Side-chain swaps in a minibinder against a DUF2158 domain-containing protein

The starting design is an 84-residue minibinder that lays its first two helices against the strands and adjoining loops of its target, a DUF2158 domain-containing protein from Hymenobacter montanus. All structures and changes in binding described here come from computation, not measurement.

Target sequence: MTMFAVGDTVKLKSGSPVMTVAEVEGDEVVCIWFDKSQQNKQRFPAATLIKNKPRTGSSTIVPIRPPSRHSY

Starting design: SKEEIKGIAEMHNDVLAKGPEELAPKFAEGMKEQLAPFPPEEVIKGLEEFYEEMKKKGKLSKAFAIVYPIVKADFEERLAALLS

Backbone model:
Amino acid sequence: MTMFAVGDTVKLKSGSPVMTVAEVEGDEVVCIWFDKSQQNKQRFPAATLIKNKPRTGSSTIVPIRPPSRHSY
Amino acid sequence: SKEEIKGIAEMHNDVLAKGPEELAPKFAEGMKEQLAPFPPEEVIKGLEEFYEEMKKKGKLSKAFAIVYPIVKADFEERLAALLS
């Protein structure tokens, strides 16, 4: 079972915005995030989450987008 | 928008008010990740406004007072890099 702590950043395994762990209650994790012009807080089963690594993500993000031609 | 930035800040401030102050650095990382899509100048202004508003209302958690300068400094560095 993946262990999560208050303050961790996480995503859903299926994909989601980055969320912050607000509370851990047994096998459920309460996450907060801002999306769709509102504050969101929801419980997720720990099994549906993965930890986010901002530093590693920055290093492994596709470093270049294709050049854009906006000279028109 | 500043509203989105303030909403993110408010959510983290509310959670930090309930938790140990020692978690403030981890929450700074979470805020930086959630704020990353926004322009750095907009983030800086929104965080400054939020901080002052909460301070006036007496709703600023002690832990958020630790988080605020960390996150703000990160976005100030990003802004400086864009201007260099």

In the binder's helix 1, E4 and I8 rest against target F34, and E10 hydrogen-bonds to target Q39. Binder M11, H12 and V15 gather around target I32. In helix 2, binder L23, K26 and F27 cover the target's V6 to D8 stretch, while binder Q34 reaches target V18, T20 and I32. Each mutant carries one swap in the running best, which at first is the starting design.

Problem: How does E33A, in helix 2, affect the complex?

Solution: Predicted stability is about the same, so the swap is not kept. Binder E33 only grazes target V18, N52 and P54, whereas the alanine sits against target T9. Binder F27 trades target G7 for A22, and binder K26 loses both its contact with target G7 and its salt bridge to target D8. These gains and losses may roughly cancel.

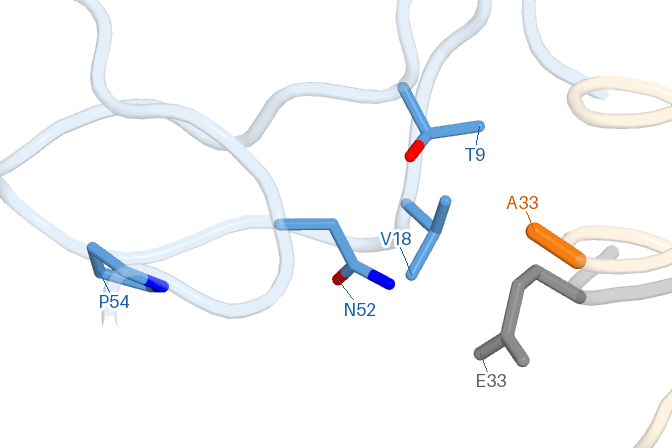
Binder swap E33A, with the old side chain in gray, the new one in orange, and target T9, V18, N52 and P54 in blue. Each close-up shows one of several predicted models, with close polar atoms joined by dashes; only those that persist from model to model count as bonds in the text.

Problem: What follows from M11S, in helix 1?

Solution: This swap is predicted to destabilize the complex and is dropped. The methionine spreads across target I32, W33, F34 and Q39. The mutant cannot be placed reliably, but a short, polar serine probably leaves this largely hydrophobic patch uncovered.

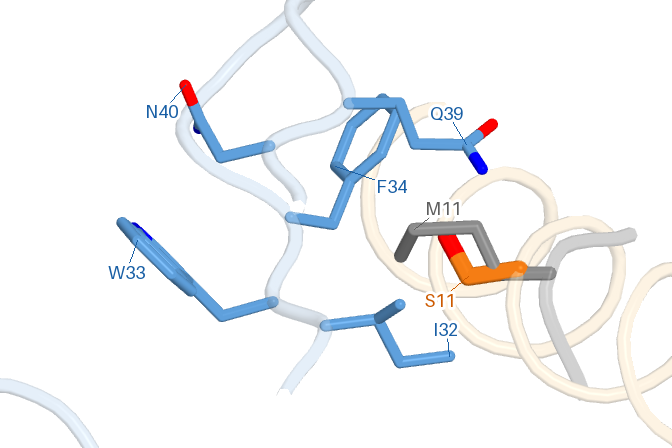
Binder swap M11S beside target I32, W33, F34, Q39 and N40.

Problem: How does the helix 2 mutant K26W fare?

Solution: A less stable complex is predicted, and the lysine stays. It lies against target G7 and forms a salt bridge with target D8. The mutant's binding geometry is uncertain. Since E33A loses that bridge at little net cost, tryptophan's bulk may matter more than the missing charge.

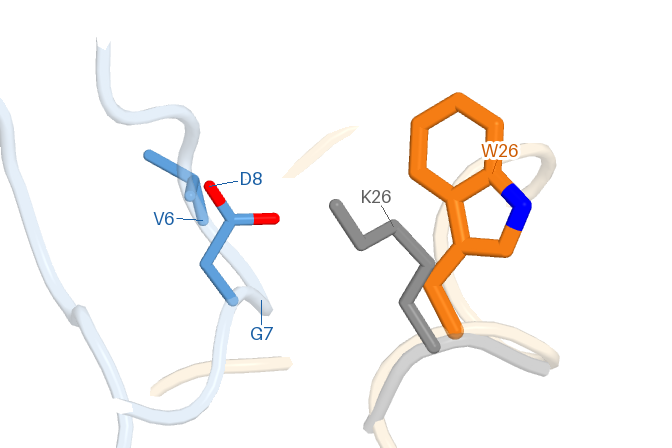
Binder swap K26W laid onto the earlier design's pose, with target V6, G7 and D8.

Problem: What does E3D do at the start of helix 1?

Solution: It leaves predicted stability essentially unchanged and is not adopted. Both glutamate and the shorter aspartate merely brush target F34, so side-chain length seems to matter little here.

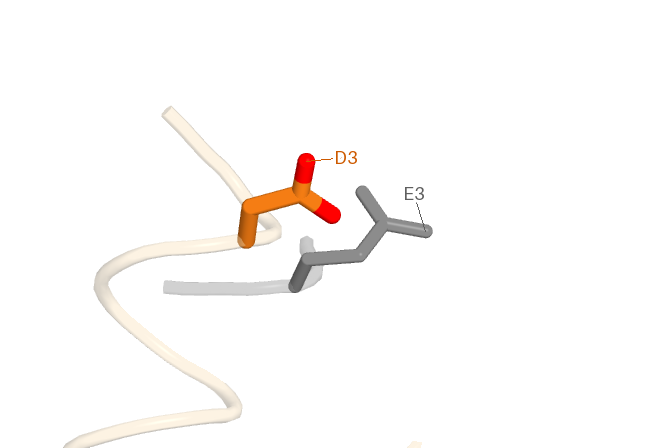
Binder swap E3D, with no target residue close enough to be drawn.

Problem: G7N adds a side chain to the binder's helix 1. What is the effect?

Solution: The swap is predicted to destabilize the complex greatly and is discarded. The glycine makes only glancing contact with target F34 and Q39. No dependable model of the bound mutant emerges, but the helix may pass too close to the target here to accommodate asparagine.

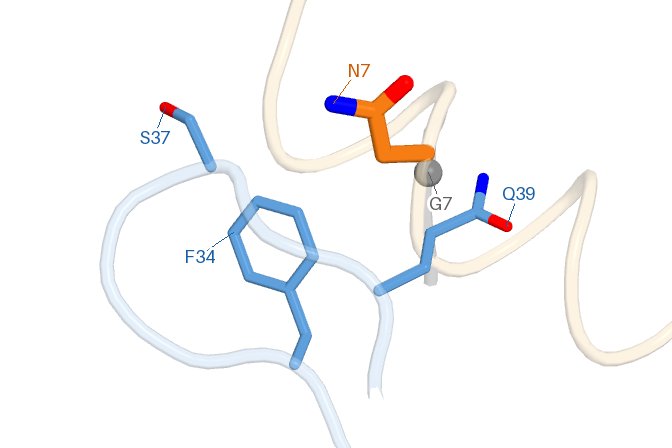
Binder swap G7N near target F34, S37 and Q39.

Problem: What happens when E3Q removes a charge from helix 1?

Solution: The complex is predicted to be about as stable as before, and the running best stands. Glutamine skims target F34, as glutamate does, and also target S37. Together with E3D, this suggests a position on the rim of the interface.

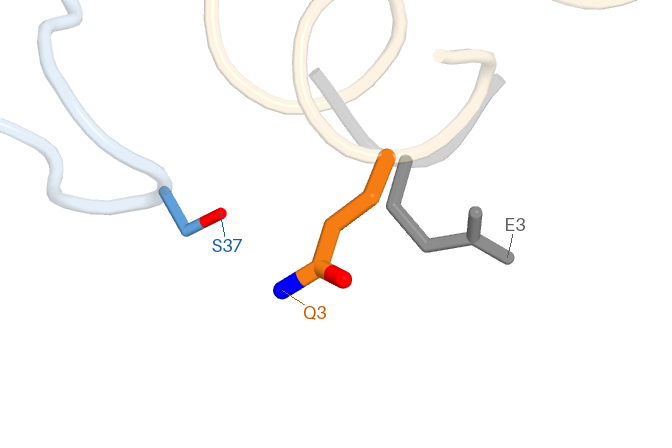
Binder swap E3Q with target S37.

Problem: Q34N shortens an amide side chain in helix 2. How does the complex respond?

Solution: Destabilization is predicted, so glutamine is retained. Binder Q34 leans on target V18 and hydrogen-bonds to target T20 and the backbone of target I32. Asparagine, one carbon shorter, may not reach these partners, although the mutant's placement is too uncertain to confirm this.

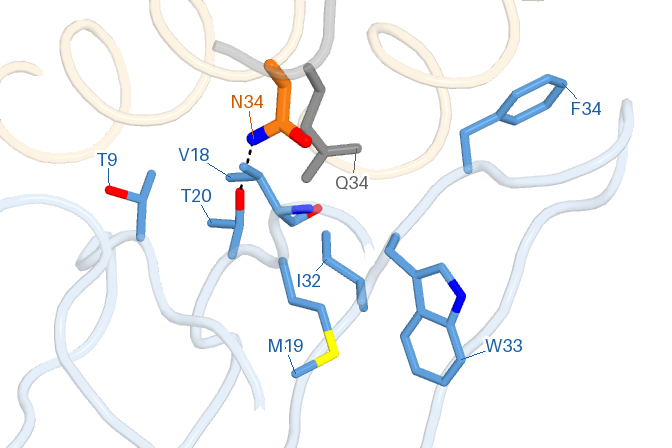
Binder swap Q34N among target residues including V18, T20, I32 and F34.

Problem: What comes of H12Y, in helix 1?

Solution: It is predicted to stabilize the complex, and this mutant becomes the running best. Like histidine, tyrosine hydrogen-bonds to target T20 and presses against target T20 and I32. New hydrogen bonds join binder E4 to target S37 and the backbone of binder G7 to target Q39. Binder Q34 exchanges its bonds to target T20 and the I32 backbone for one to the target's V18 backbone. The larger ring may seat the helices more favorably while doing the same local job.

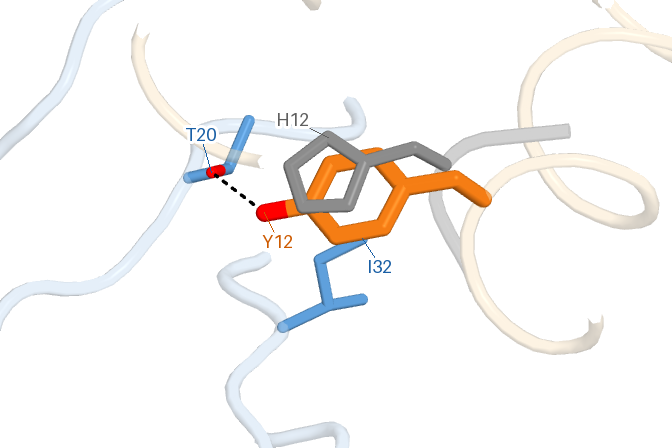
Binder swap H12Y with target T20 and I32.

Problem: I8L exchanges a helix 1 residue for its isomer. What is the result?

Solution: Strong destabilization is predicted, and the swap is rejected. Leucine meets target F34 as isoleucine does, but hydrogen bonds disappear between binder E4 and target S37, the binder's G7 backbone and target Q39, and binder Q34 and the target's F34 backbone. Leucine branches farther from the backbone, and that difference in shape may shift the whole fit.

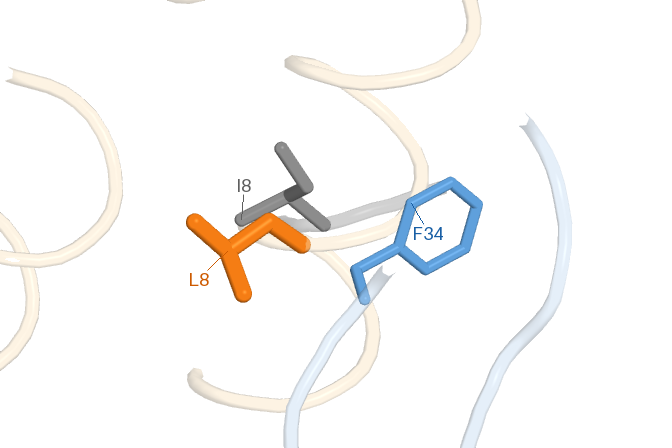
Binder swap I8L next to target F34.

Problem: How does the charge reversal E4K, in helix 1, turn out?

Solution: The prediction is a more stable complex, so E4K joins H12Y in the running best. Lysine keeps the packing against target F34 but lacks glutamate's hydrogen bond to target S37. The contacts do not explain the gain.

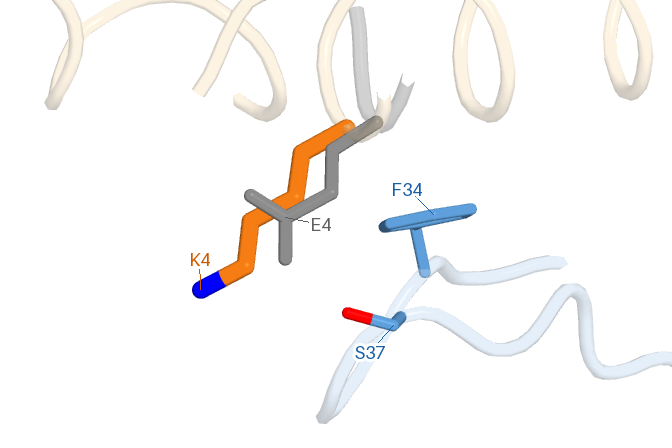
Binder swap E4K with target F34 and S37.

Problem: I8F puts an aromatic ring into helix 1. How does this mutant compare?

Solution: The swap is predicted to destabilize the complex severely and is left behind. Isoleucine contacts target F34, while phenylalanine also reaches target W33 and Q39. Binder K4 gains a hydrogen bond to the target's K36 backbone, and binder K26 settles against target G7 and D8. However, binder M11 loses target W33 and F34, and binder E10 loses its bond to target Q39. The ring appears to win its contacts by displacing its neighbors.

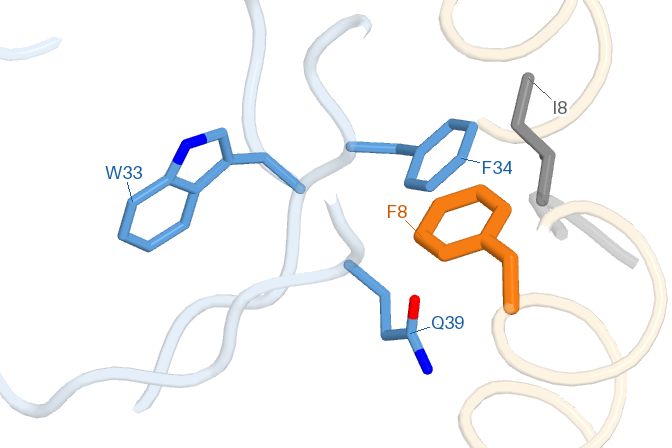
Binder swap I8F beside target W33, F34 and Q39.

Problem: What does I8L do now that the binder also carries E4K?

Solution: Again a far less stable complex is predicted, and isoleucine remains, resting on target F34. This time the leucine mutant has no trustworthy bound arrangement. The results with leucine and phenylalanine suggest that hydrophobicity alone is not enough here and that isoleucine's shape counts.

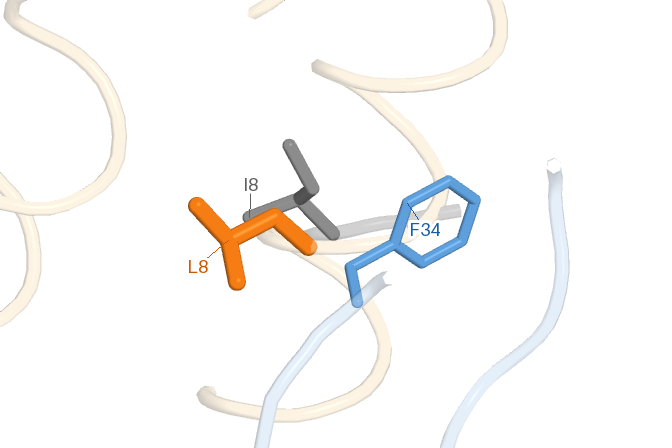
Binder swap I8L shown with target F34.

Problem: What is the effect of reversing a helix 2 charge with E33K?

Solution: Predicted stability hardly moves, and the swap is not carried forward. In the running best, binder E33 lies against target V18 and forms a salt bridge with target K53. Lysine only skirts target T9, V18 and N52. As with alanine, little seems to depend on the glutamate, perhaps because salt bridges exposed to water often contribute little.

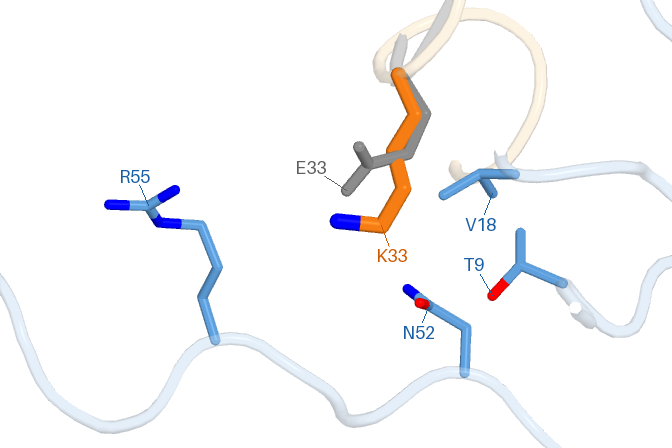
Binder swap E33K, with the old binder laid onto the new pose, near target T9, V18, N52 and R55.

Problem: How does the complex take L23K, in helix 2?

Solution: The swap is predicted to be roughly neutral, so leucine stays. Both side chains contact target V6, and the hydrocarbon stem of lysine can plausibly stand in for leucine.

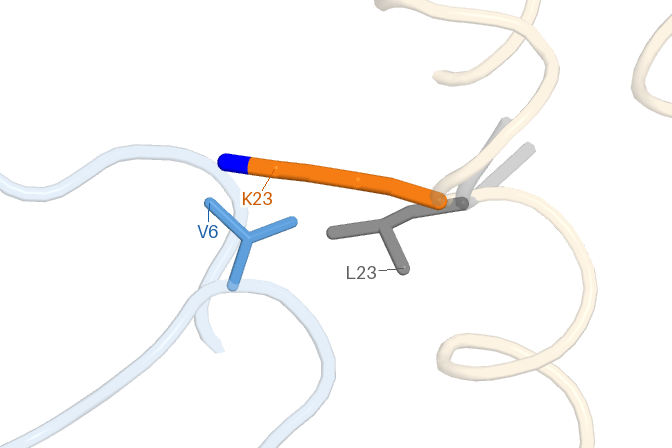
Binder swap L23K with target V6.

Problem: What results from G30Y, also in helix 2?

Solution: It is predicted to destabilize the complex sharply and is set aside. The glycine lies just within reach of target T9 and T20. How the mutant would sit is unresolved, but tyrosine probably finds no room between the helix and the target's strands.

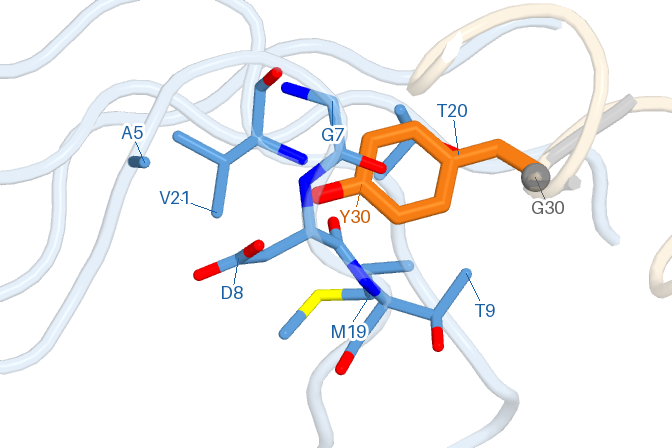
Binder swap G30Y laid onto the earlier design's pose, with target residues including G7, D8, T9 and T20.

Problem: G19K changes the loop between the binder's first two helices. What happens?

Solution: The swap is predicted to stabilize the complex and enters the running best. Glycine has no lasting contact with the target, whereas lysine hydrogen-bonds to the backbone of target A22 and forms a salt bridge with target E23. Its length and positive charge seem to recruit an unused acidic site, outweighing the lost contact between binder L23 and target V6.

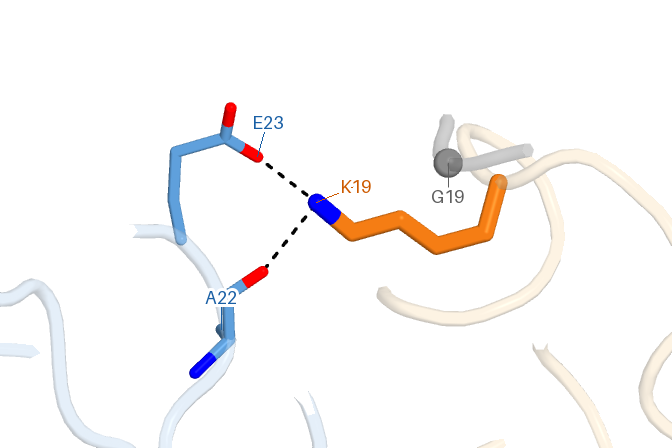
Binder swap G19K with target A22 and E23.

The best design overall combines E4K, H12Y and G19K. It is predicted to form a far more stable complex than the starting design, and its interface is modelled with confidence.

Final design: SKEKIKGIAEMYNDVLAKKPEELAPKFAEGMKEQLAPFPPEEVIKGLEEFYEEMKKKGKLSKAFAIVYPIVKADFEERLAALLS

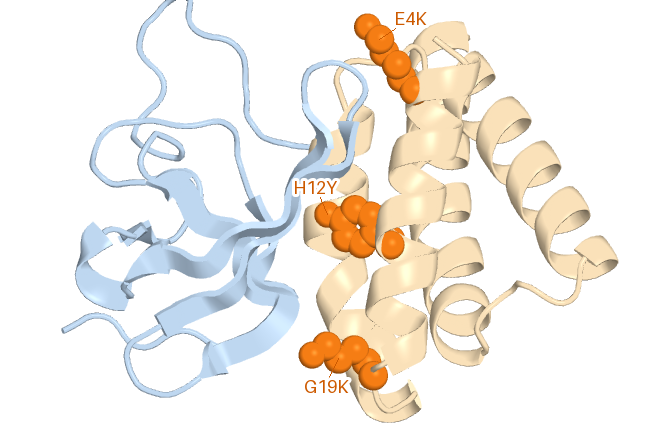
The whole final complex, with the target in pale blue, the binder in pale orange, and side chains that differ from the start as orange spheres.

Against this target, the predictions favor a closely fitted hydrophobic face over target I32, W33 and F34. That means isoleucine at binder position 8 and a long nonpolar side chain such as methionine at 11. Binder V15 on target I32, and binder F27 on target V6, T20 and A22, extend this face, though neither is tested by a swap.

Around that core, they favor tyrosine at binder position 12 for packing and hydrogen bonding at target T20, and glutamine at 34, long enough to reach the target backbone at V18 and F34. Binder E10, also untested, adds a hydrogen bond to target Q39. Lysine is preferred at binder position 4, against target F34, and at 19, opposite target E23. Binder positions 3, 23 and 33 tolerate the swaps tried.

The predictions argue against replacing binder I8 with leucine or phenylalanine, shortening binder M11 or Q34, or putting tryptophan at binder position 26. They also favor keeping glycine at binder positions 7 and 30, where light contact may signal a lack of room for a larger side chain.